The target is hypoxanthine-guanine phosphoribosyltransferase from a Gammaproteobacteria bacterium.

Target sequence: MADLPDSRVVHSREAISHAVNELAKKLGERCAGREWIAICVMHGGLIFAGELLQRLSVKLKQDFVRVTRYRDTTSAGALEWVVYPETNLTGKNVLLIDDIYDEGNTLSVIVSEFKNSGAADVVCVALVDKMHDRKIDGFKPDFVGLQCADEYVFGYGMDIEGYWRNLPEIRALN

Starting nanobody, numbered sequentially: DVQLVESGGGLVQPGGSLRLSCAASESISGIPGLAWYRQGPGEQRELVAVIDDDGNTHYADSVKGRFTISRDNAKNMVYLLMSNLRPEDTAVYYCNRPFGGPWGQGTQVTVSS

Predicted structure:
């Protein structure tokens, strides 16, 4: 890998595959017997969603969102929707998929907005839980697959300036 | 962008009824979801009801069986029929789309004996 940043592997491809299998088992039980709309948070969630969804024996429609936070942080909890869901969520069961649970600010607002669209159920899954004490109160994903220390991580969807999302592993900067 | 203007609020006794109206500046045909929200004193804004372009509806548990949302695409109107009103329904009511733009002025509903 030319120009790979000075870094170390924190989760191998094999460890990630095992975690995705375990998540799929839990989600299969949680989602059984109902139809779901799987919504991927782009771009970071793309690779994880592609691996996860193939393992689910659940009737699914697929969709995605892309959000940014307002530049002015005095509007706390506000999102700018670059791409909002194509499907109307009224009365629907929603599976929200993202790569990493950091502080939870963005994920919590997305979940709240899906409920405010009339979603009947919202299940949130993140591949990685970044371990620190800056998590917002009152929100956590329903499922997480892996943990990492409070470091800059990349690979498997997570980027450095748009690059390295296609690495088959999760690395942390040295 | 579609502008949405709320009206029909007022003072009503417990057990009473009101119909709120939301007038759109443009056609609402094909808009996938239109909703009523409310915000009580010192509270966060909450979803009251949603209606999609196929007529499917969703209601907050606190208003099920008492409130009815409807839309008239020909008149570019969304309505909220509120029945059996309670003091806890006191709020400013807003009309918007899910994921929508700026909030309007809203219309005040006050339920007081």
């Amino acid at each position: 890998m030319a120009d790979l940043p000075d870094s170390r592997v924190v989760h191998s491809r094999e460890a990630i595959s095992h975690a995705v299998n375990e998540l799929a088992k839990k989600l299969g039980e949680r989602c059984a017997g109902r139809e779901w709309i799987a919504i991927c948070v782009m771009h970071g969630g793309l690779i994880f969603a592609g691996e996860l969804l193939q393992r689910l024996s659940v009737k699914l429609k697929q969709d995605f969102v892309r959000v940014t936070r307002y530049r002015d942080t005095t509007s706390a909890g506000a999102l700018e929707w670059v791409v909002y869901p194509e499907t109307n969520l009224t009365g629907k069961n929603v599976l929200l998929i993202d790569d990493i649970y950091d502080e939870g600010n963005t994920l919590s607002v997305i979940v709240s907005e899906f409920k405010n669209s009339g979603a009947a159920d919202v299940v949130c899954v993140a591949l990685v839980d970044k371990m620190h004490d800056r998590k917002i109160d009152g929100f956590k994903p329903d499922f997480v697959g892996l943990q990492c220390a409070d470091e800059y991580v990349f690979g498997y969807g997570m980027d450095i300036e748009g690059y390295w999302r296609n690495l088959p592993e999760i690395r942390a900067l040295n | 962008d579609v502008q949405l203007v709320e009206s029909g609020g007022g003072l009503v006794q417990p057990g009473g009824s009101l119909r709120l109206s939301c007038a759109a500046s443009e056609s609402i045909s094909g808009i996938p979801g239109l909703a009523w929200y409310r915000q009580g004193p010192g509270e966060q804004r909450e979803l009251v009801a949603v209606i999609d372009d196929d007529g499917n509806t969703h209601y907050a548990d606190s208003v099920k069986g008492r409130f009815t949302i409807s839309r008239d695409n020909a008149k570019n109107m969304v309505y909220l029929l509120m029945s059996n009103l309670r003091p806890e329904d006191t709020a400013v009511y807003y009309c918007n789309r899910p994921f929508g733009g700026p909030w309007g002025q809203g219309t005040q509903v006050t339920v007081s004996s």

All structures and binding effects here are computed predictions, not measurements.

## Mutant 1

Q: The binder's Pro98, in CDR3, rests against target Ser117. With arginine in its place, is the mutant predicted to bind more tightly or more loosely than its parent, the starting design?

A: More loosely. Arginine cannot be placed reliably, but a long, charged side chain may fit poorly where a compact ring sat.

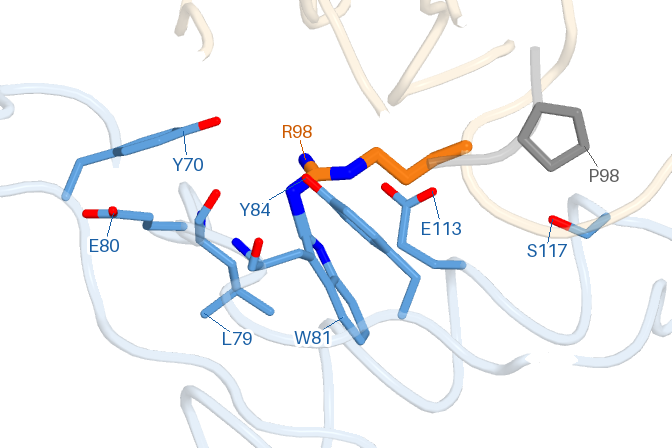
Arginine (orange) in place of Pro98 (gray), with target residues including Trp81, Glu113 and Ser117 in blue. Here and below, any dashes link polar atoms that lie close in one sampled model; the description keeps to bonds found in a majority of the models.

## Mutant 2

Q: The backbone of Pro32 in CDR1 hydrogen-bonds to target Asn88, and His58 in CDR2 lies against target Gly118. What do histidine in place of Pro32 and threonine in place of His58 do to binding?

A: They weaken predicted binding. The mutant's pose is uncertain, and neither replacement can be blamed alone.

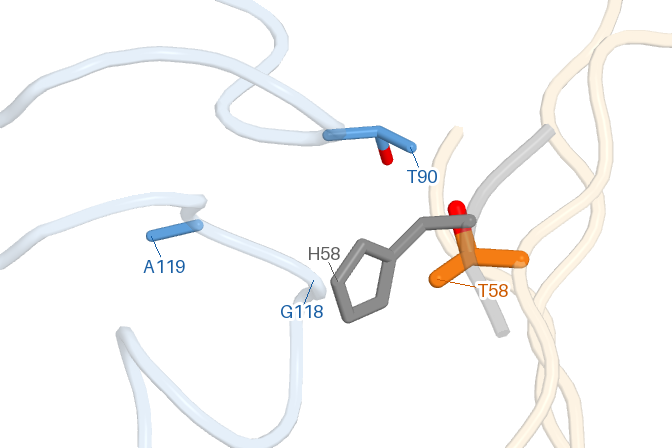
Threonine in place of His58, with target Thr90, Gly118 and Ala119.

## Mutant 3

Q: The binder's Pro32 and Pro98 meet target Asn88 and Ser117, respectively. Do asparagine in place of Pro32 and alanine in place of Pro98 improve binding?

A: No, predicted binding is worse. The new contacts are unresolved, though losing two prolines could leave the loops floppier.

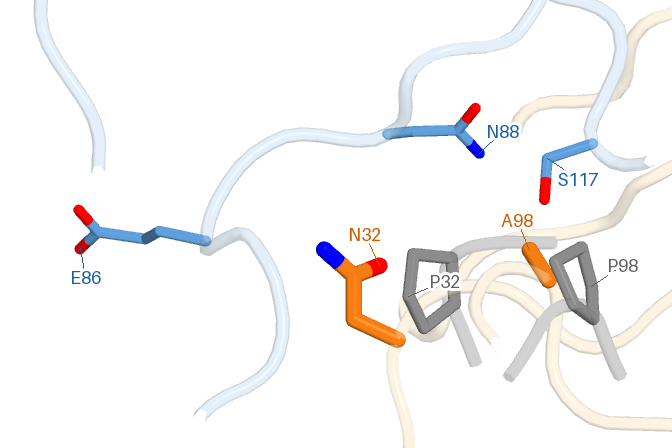
Asparagine in place of Pro32 and alanine in place of Pro98, with target Glu86, Asn88 and Ser117.

## Mutant 4

Q: Asn56 in CDR2 grazes target Thr90, while Phe99 in CDR3 nestles among target Trp81, Tyr84, Pro85, Glu113, Phe114 and Ser117. Is binding tighter or looser with threonine in place of Asn56 and asparagine in place of Phe99?

A: Looser, by prediction, and no dependable pose emerges. A small amide probably suits that largely hydrophobic pocket poorly, although Thr56 may contribute.

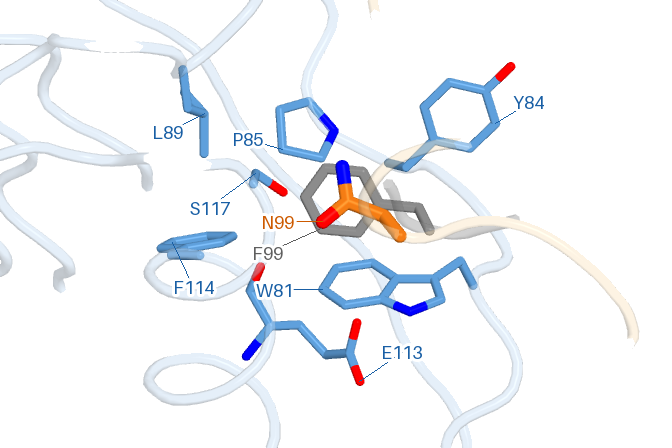
Asparagine in place of Phe99, laid onto the parent's pose, with target Trp81, Tyr84 and Phe114.

## Mutant 5

Q: The binder's His58 contacts target Gly118, and its Phe99 occupies the aromatic pocket. What do serine in place of His58 and glutamine in place of Phe99 do to binding?

A: They weaken computed binding. The geometry is unclear, but the result again fits a pocket that prefers a nonpolar ring, with the role of Ser58 unknown.

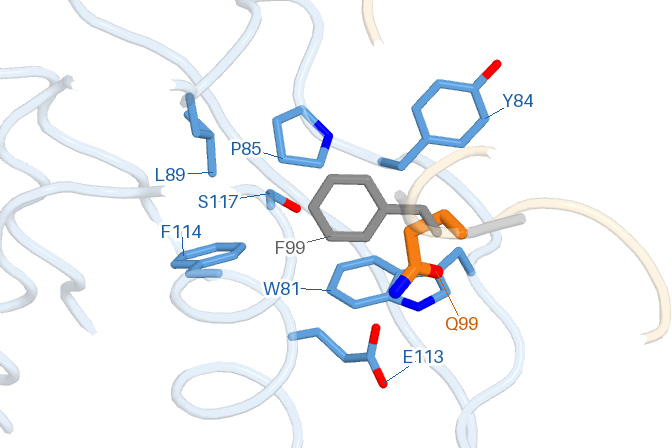
Glutamine in place of Phe99, overlaid on the parent's pose, with target Trp81, Tyr84 and Phe114.

## Mutant 6

Q: The binder's Pro32 bonds through its backbone to target Asn88, and Val50 in CDR2 presses on target Thr90. Do leucine in place of Pro32 and isoleucine in place of Val50 improve binding?

A: No, they are expected to make it worse. The larger side chains might crowd the interface, but there is no trustworthy pose to confirm this.

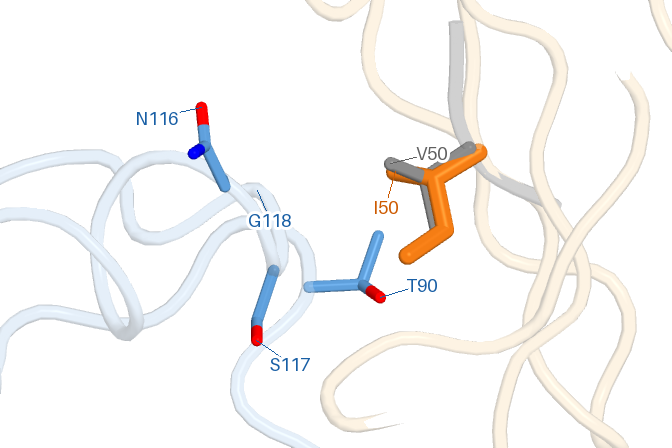
Isoleucine in place of Val50, with target Thr90, Ser117 and Gly118.

## Mutant 7

Q: The binder's His58 sits against target Gly118. Relative to the parent, does valine in place of His58 give a tighter or a looser binder?

A: A tighter one, as modelled. Val58 keeps the Gly118 contact and adds target Thr90, whose methyl group plausibly suits a short, nonpolar neighbor. The binder's Pro32 trades its hydrogen bond to target Asn88 for simple packing. This mutant becomes the parent.

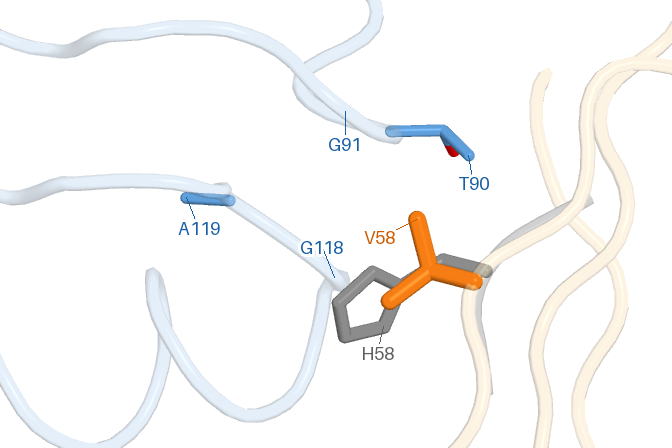
Valine in place of His58, with target Thr90 and Gly118.

## Mutant 8

Q: The binder's Pro98 touches target Ser117, and its Phe99 fills the pocket, now also reaching target Leu89. What do glutamine in place of Pro98 and tryptophan in place of Phe99 do to binding?

A: They greatly weaken predicted binding. Neither residue can be located with confidence. Tryptophan may be too bulky, glutamine too long and polar, or both.

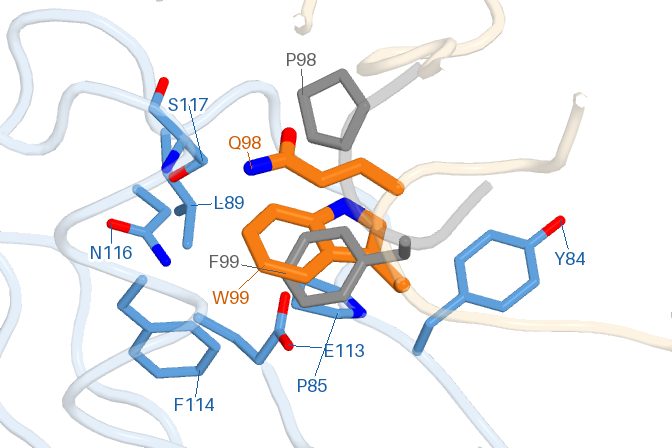
Glutamine in place of Pro98 and tryptophan in place of Phe99, with target Tyr84, Phe114 and Ser117.

## Mutant 9

Q: The binder's Phe99 contacts target Trp81, Tyr84, Pro85, Leu89, Glu113, Phe114 and Ser117. Does leucine in place of Phe99 improve binding?

A: No, computed binding is far worse. Leucine retains target Trp81, Tyr84, Pro85 and Glu113 but loses Leu89, Phe114 and Ser117. This lone replacement suggests that hydrophobicity is not enough, and that the pocket needs the reach and flat shape of the phenyl ring.

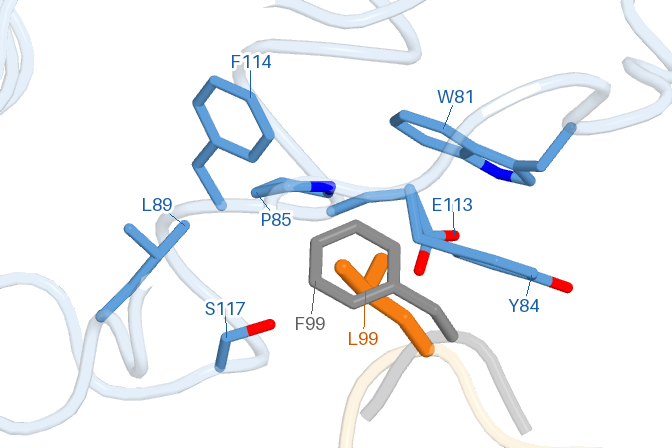
Leucine in place of Phe99, with target Trp81, Tyr84, Leu89 and Phe114.

## Mutant 10

Q: The binder's Pro32 leans on target Asn88, and its Phe99 sits in the pocket. Is binding tighter or looser with tyrosine in place of Pro32 and tryptophan in place of Phe99?

A: Much looser in the prediction, with the pose unsettled. Both tryptophan mutants fare badly, hinting at a size limit in the pocket, though each carries a second replacement.

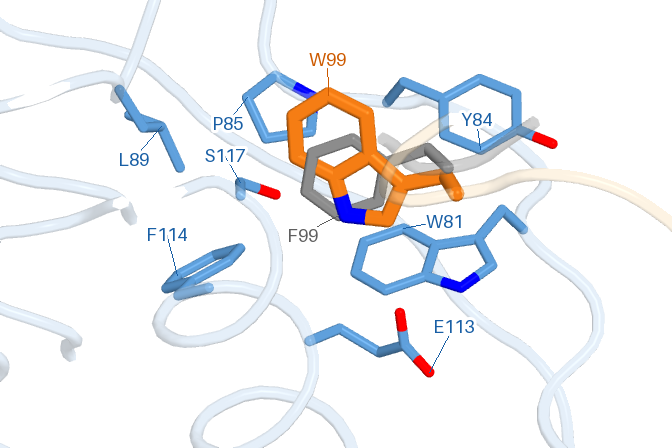
Tryptophan in place of Phe99, with target Trp81, Tyr84 and Phe114.

## Mutant 11

Q: The binder's Asn56 brushes target Thr90, and its Val58 contacts target Thr90 and Gly118. What do glycine in place of Asn56 and isoleucine in place of Val58 do to binding?

A: They sharply weaken modelled binding. No reliable contacts explain why. Glycine might loosen CDR2, or isoleucine might overfill a snug site.

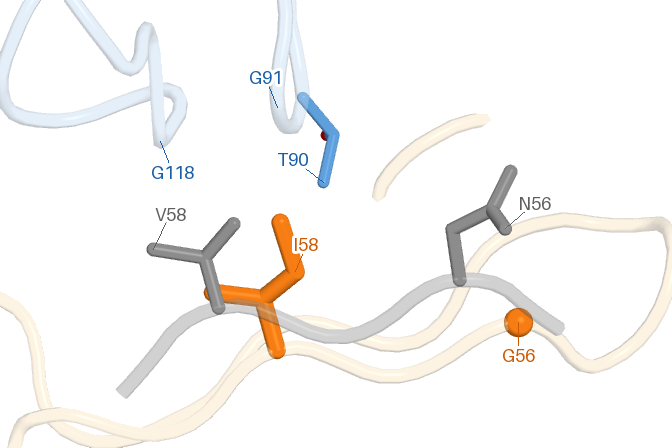
Glycine in place of Asn56 and isoleucine in place of Val58, with target Thr90, Gly91 and Gly118.

## Mutant 12

Q: Asp53 in CDR2 has no lasting target contact, while nearby Val58 meets target Thr90 and Gly118. Do proline in place of Asp53 and histidine in place of Val58 improve binding?

A: No, predicted binding is much worse, and the pose is in doubt. Restoring histidine presumably undoes the gain of mutant 7, and proline may also distort the loop.

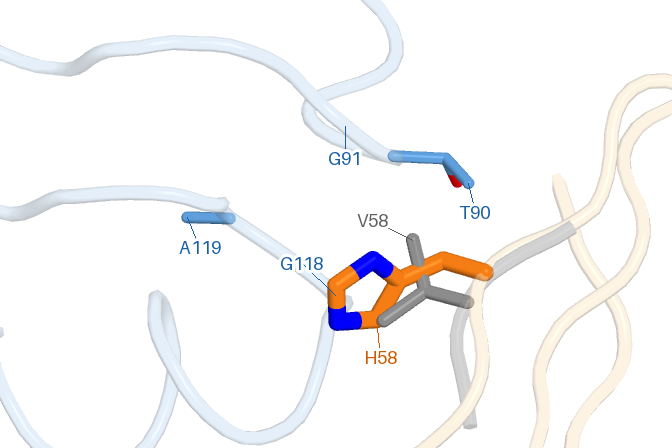
Histidine in place of Val58, with target Thr90 and Gly118.

## Mutant 13

Q: The binder's Pro32 rests on target Asn88, and Thr57 in CDR2 makes no consistent contact. Is binding tighter or looser with lysine in place of Pro32 and isoleucine in place of Thr57?

A: It is predicted to be tighter. Lys32 lies along target Glu86 and hydrogen-bonds to its backbone, while Ile57 only skims target Thr90. The binder's Asp53 takes over from Asp52 in bonding to target Asn88, and its Val50 eases off Thr90. Lysine's reach to a new partner may help, but the two replacements are not tested separately. Both pass into the new parent.

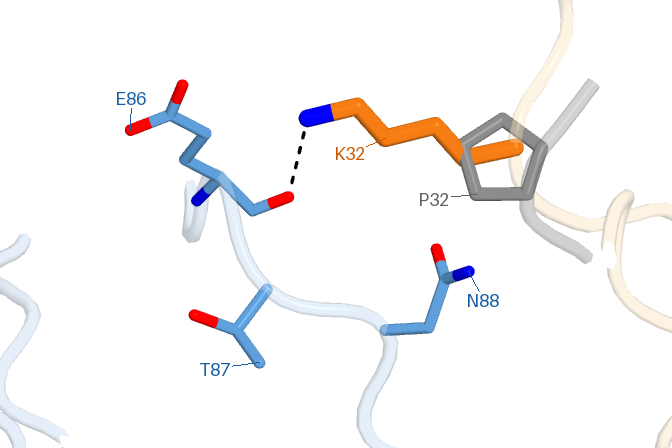
Lysine in place of Pro32, with target Glu86, Thr87 and Asn88.

## Mutant 14

Q: In CDR2, Val50 lightly contacts target Thr90, Ser117 and Gly118, and Asp54 just reaches target Asn88. What do arginine in place of Val50 and asparagine in place of Asp54 do to binding?

A: They severely weaken predicted binding. No convincing pose results. Arginine may lack room and a partner for its charge, though losing the aspartate could also matter.

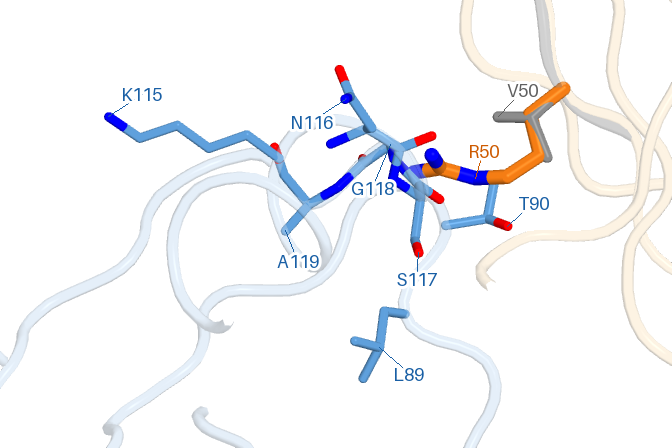
Arginine in place of Val50, laid onto the parent's pose, with target Thr90, Ser117 and Gly118.

## Mutant 15

Q: Gly33 in CDR1 has no stable target contact, and Pro98 in CDR3 rests against target Ser117. Do alanine in place of Gly33 and valine in place of Pro98 improve binding?

A: Yes, predicted binding improves. Val98 keeps the Ser117 contact, and Ala33 faintly touches target Asn88 and Thr90. Such small contact changes hardly explain the gain, though alanine may steady CDR1 and valine stays compact and nonpolar. This mutant becomes the parent.

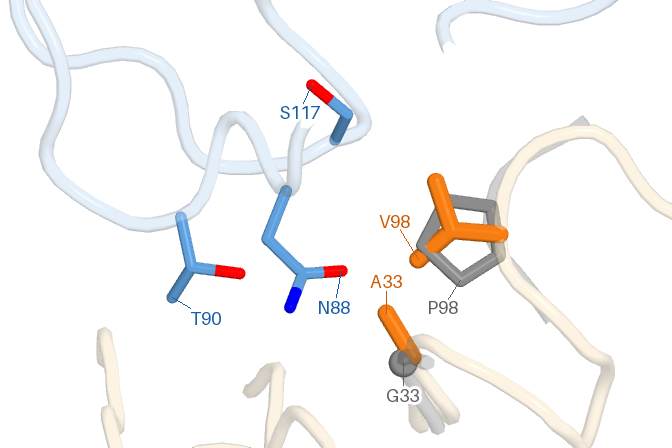
Alanine in place of Gly33 and valine in place of Pro98, with target Asn88, Thr90 and Ser117.

## Mutant 16

Q: In CDR3, Arg97 grazes target Tyr84, while Phe99 fills the pocket and hydrogen-bonds to Tyr84 through its own backbone. Is binding tighter or looser with threonine in place of Arg97 and isoleucine in place of Phe99?

A: Far looser, as computed, so the parent stays. The new contacts are uncertain. Isoleucine probably fails to span the pocket, as leucine does, although Thr97 may share the blame.

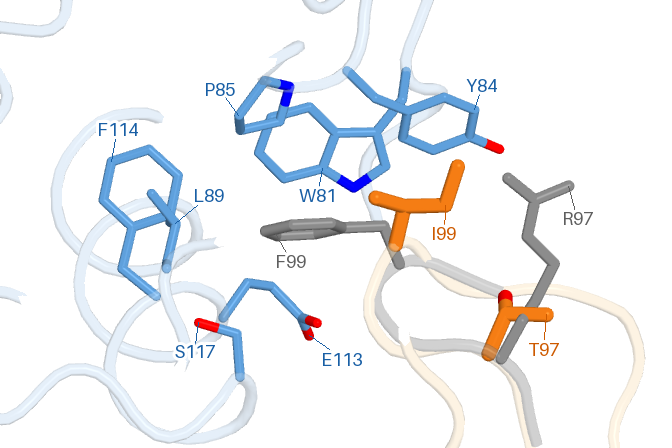
Threonine in place of Arg97 and isoleucine in place of Phe99, overlaid on the parent's pose, with target Trp81, Tyr84 and Phe114.

## What the predictions favor

The best design is mutant 15, which carries Lys32, Ala33, Ile57, Val58 and Val98. It is predicted to bind far better than the start, and its interface is modelled with moderate confidence.

Final sequence: DVQLVESGGGLVQPGGSLRLSCAASESISGIKALAWYRQGPGEQRELVAVIDDDGNIVYADSVKGRFTISRDNAKNMVYLLMSNLRPEDTAVYYCNRVFGGPWGQGTQVTVSS

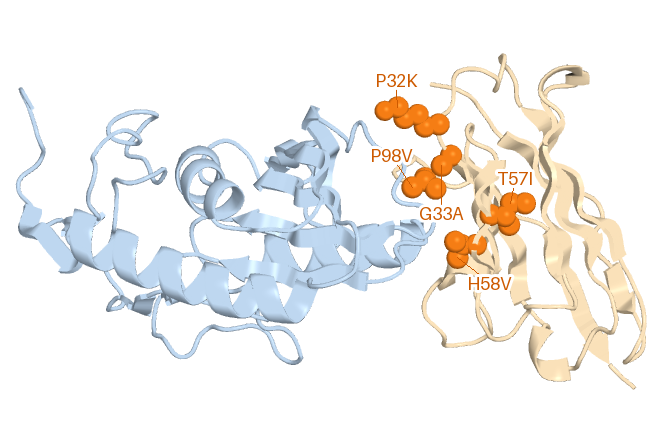
The final complex, with the target pale blue, the binder pale orange and side chains that differ from the start as orange spheres.

Most clearly, the predictions favor phenylalanine at binder position 99, in the pocket lined by target Trp81, Tyr84, Pro85, Leu89 and Phe114, and a compact valine at 58, against target Thr90. Lysine at 32, reaching the backbone of target Glu86, is favored jointly with Ile57. Valine at 98, on target Ser117, is favored jointly with Ala33.

Polar groups surround these contacts in the final model. The binder's Asp52 hydrogen-bonds to target Thr90, its Asp53 and Asp54 to target Asn88, and framework Tyr37 to the backbone of target Asn116. The binder's Leu47 adds packing against Asn116, as its Val50 and Asn56 do against Thr90.

The predictions disfavor leucine at binder position 99, arginine at 98 and histidine at 58. On the weaker evidence of paired replacements, they also discourage amides, isoleucine or tryptophan at 99, and side chains larger than valine at 50 and 58.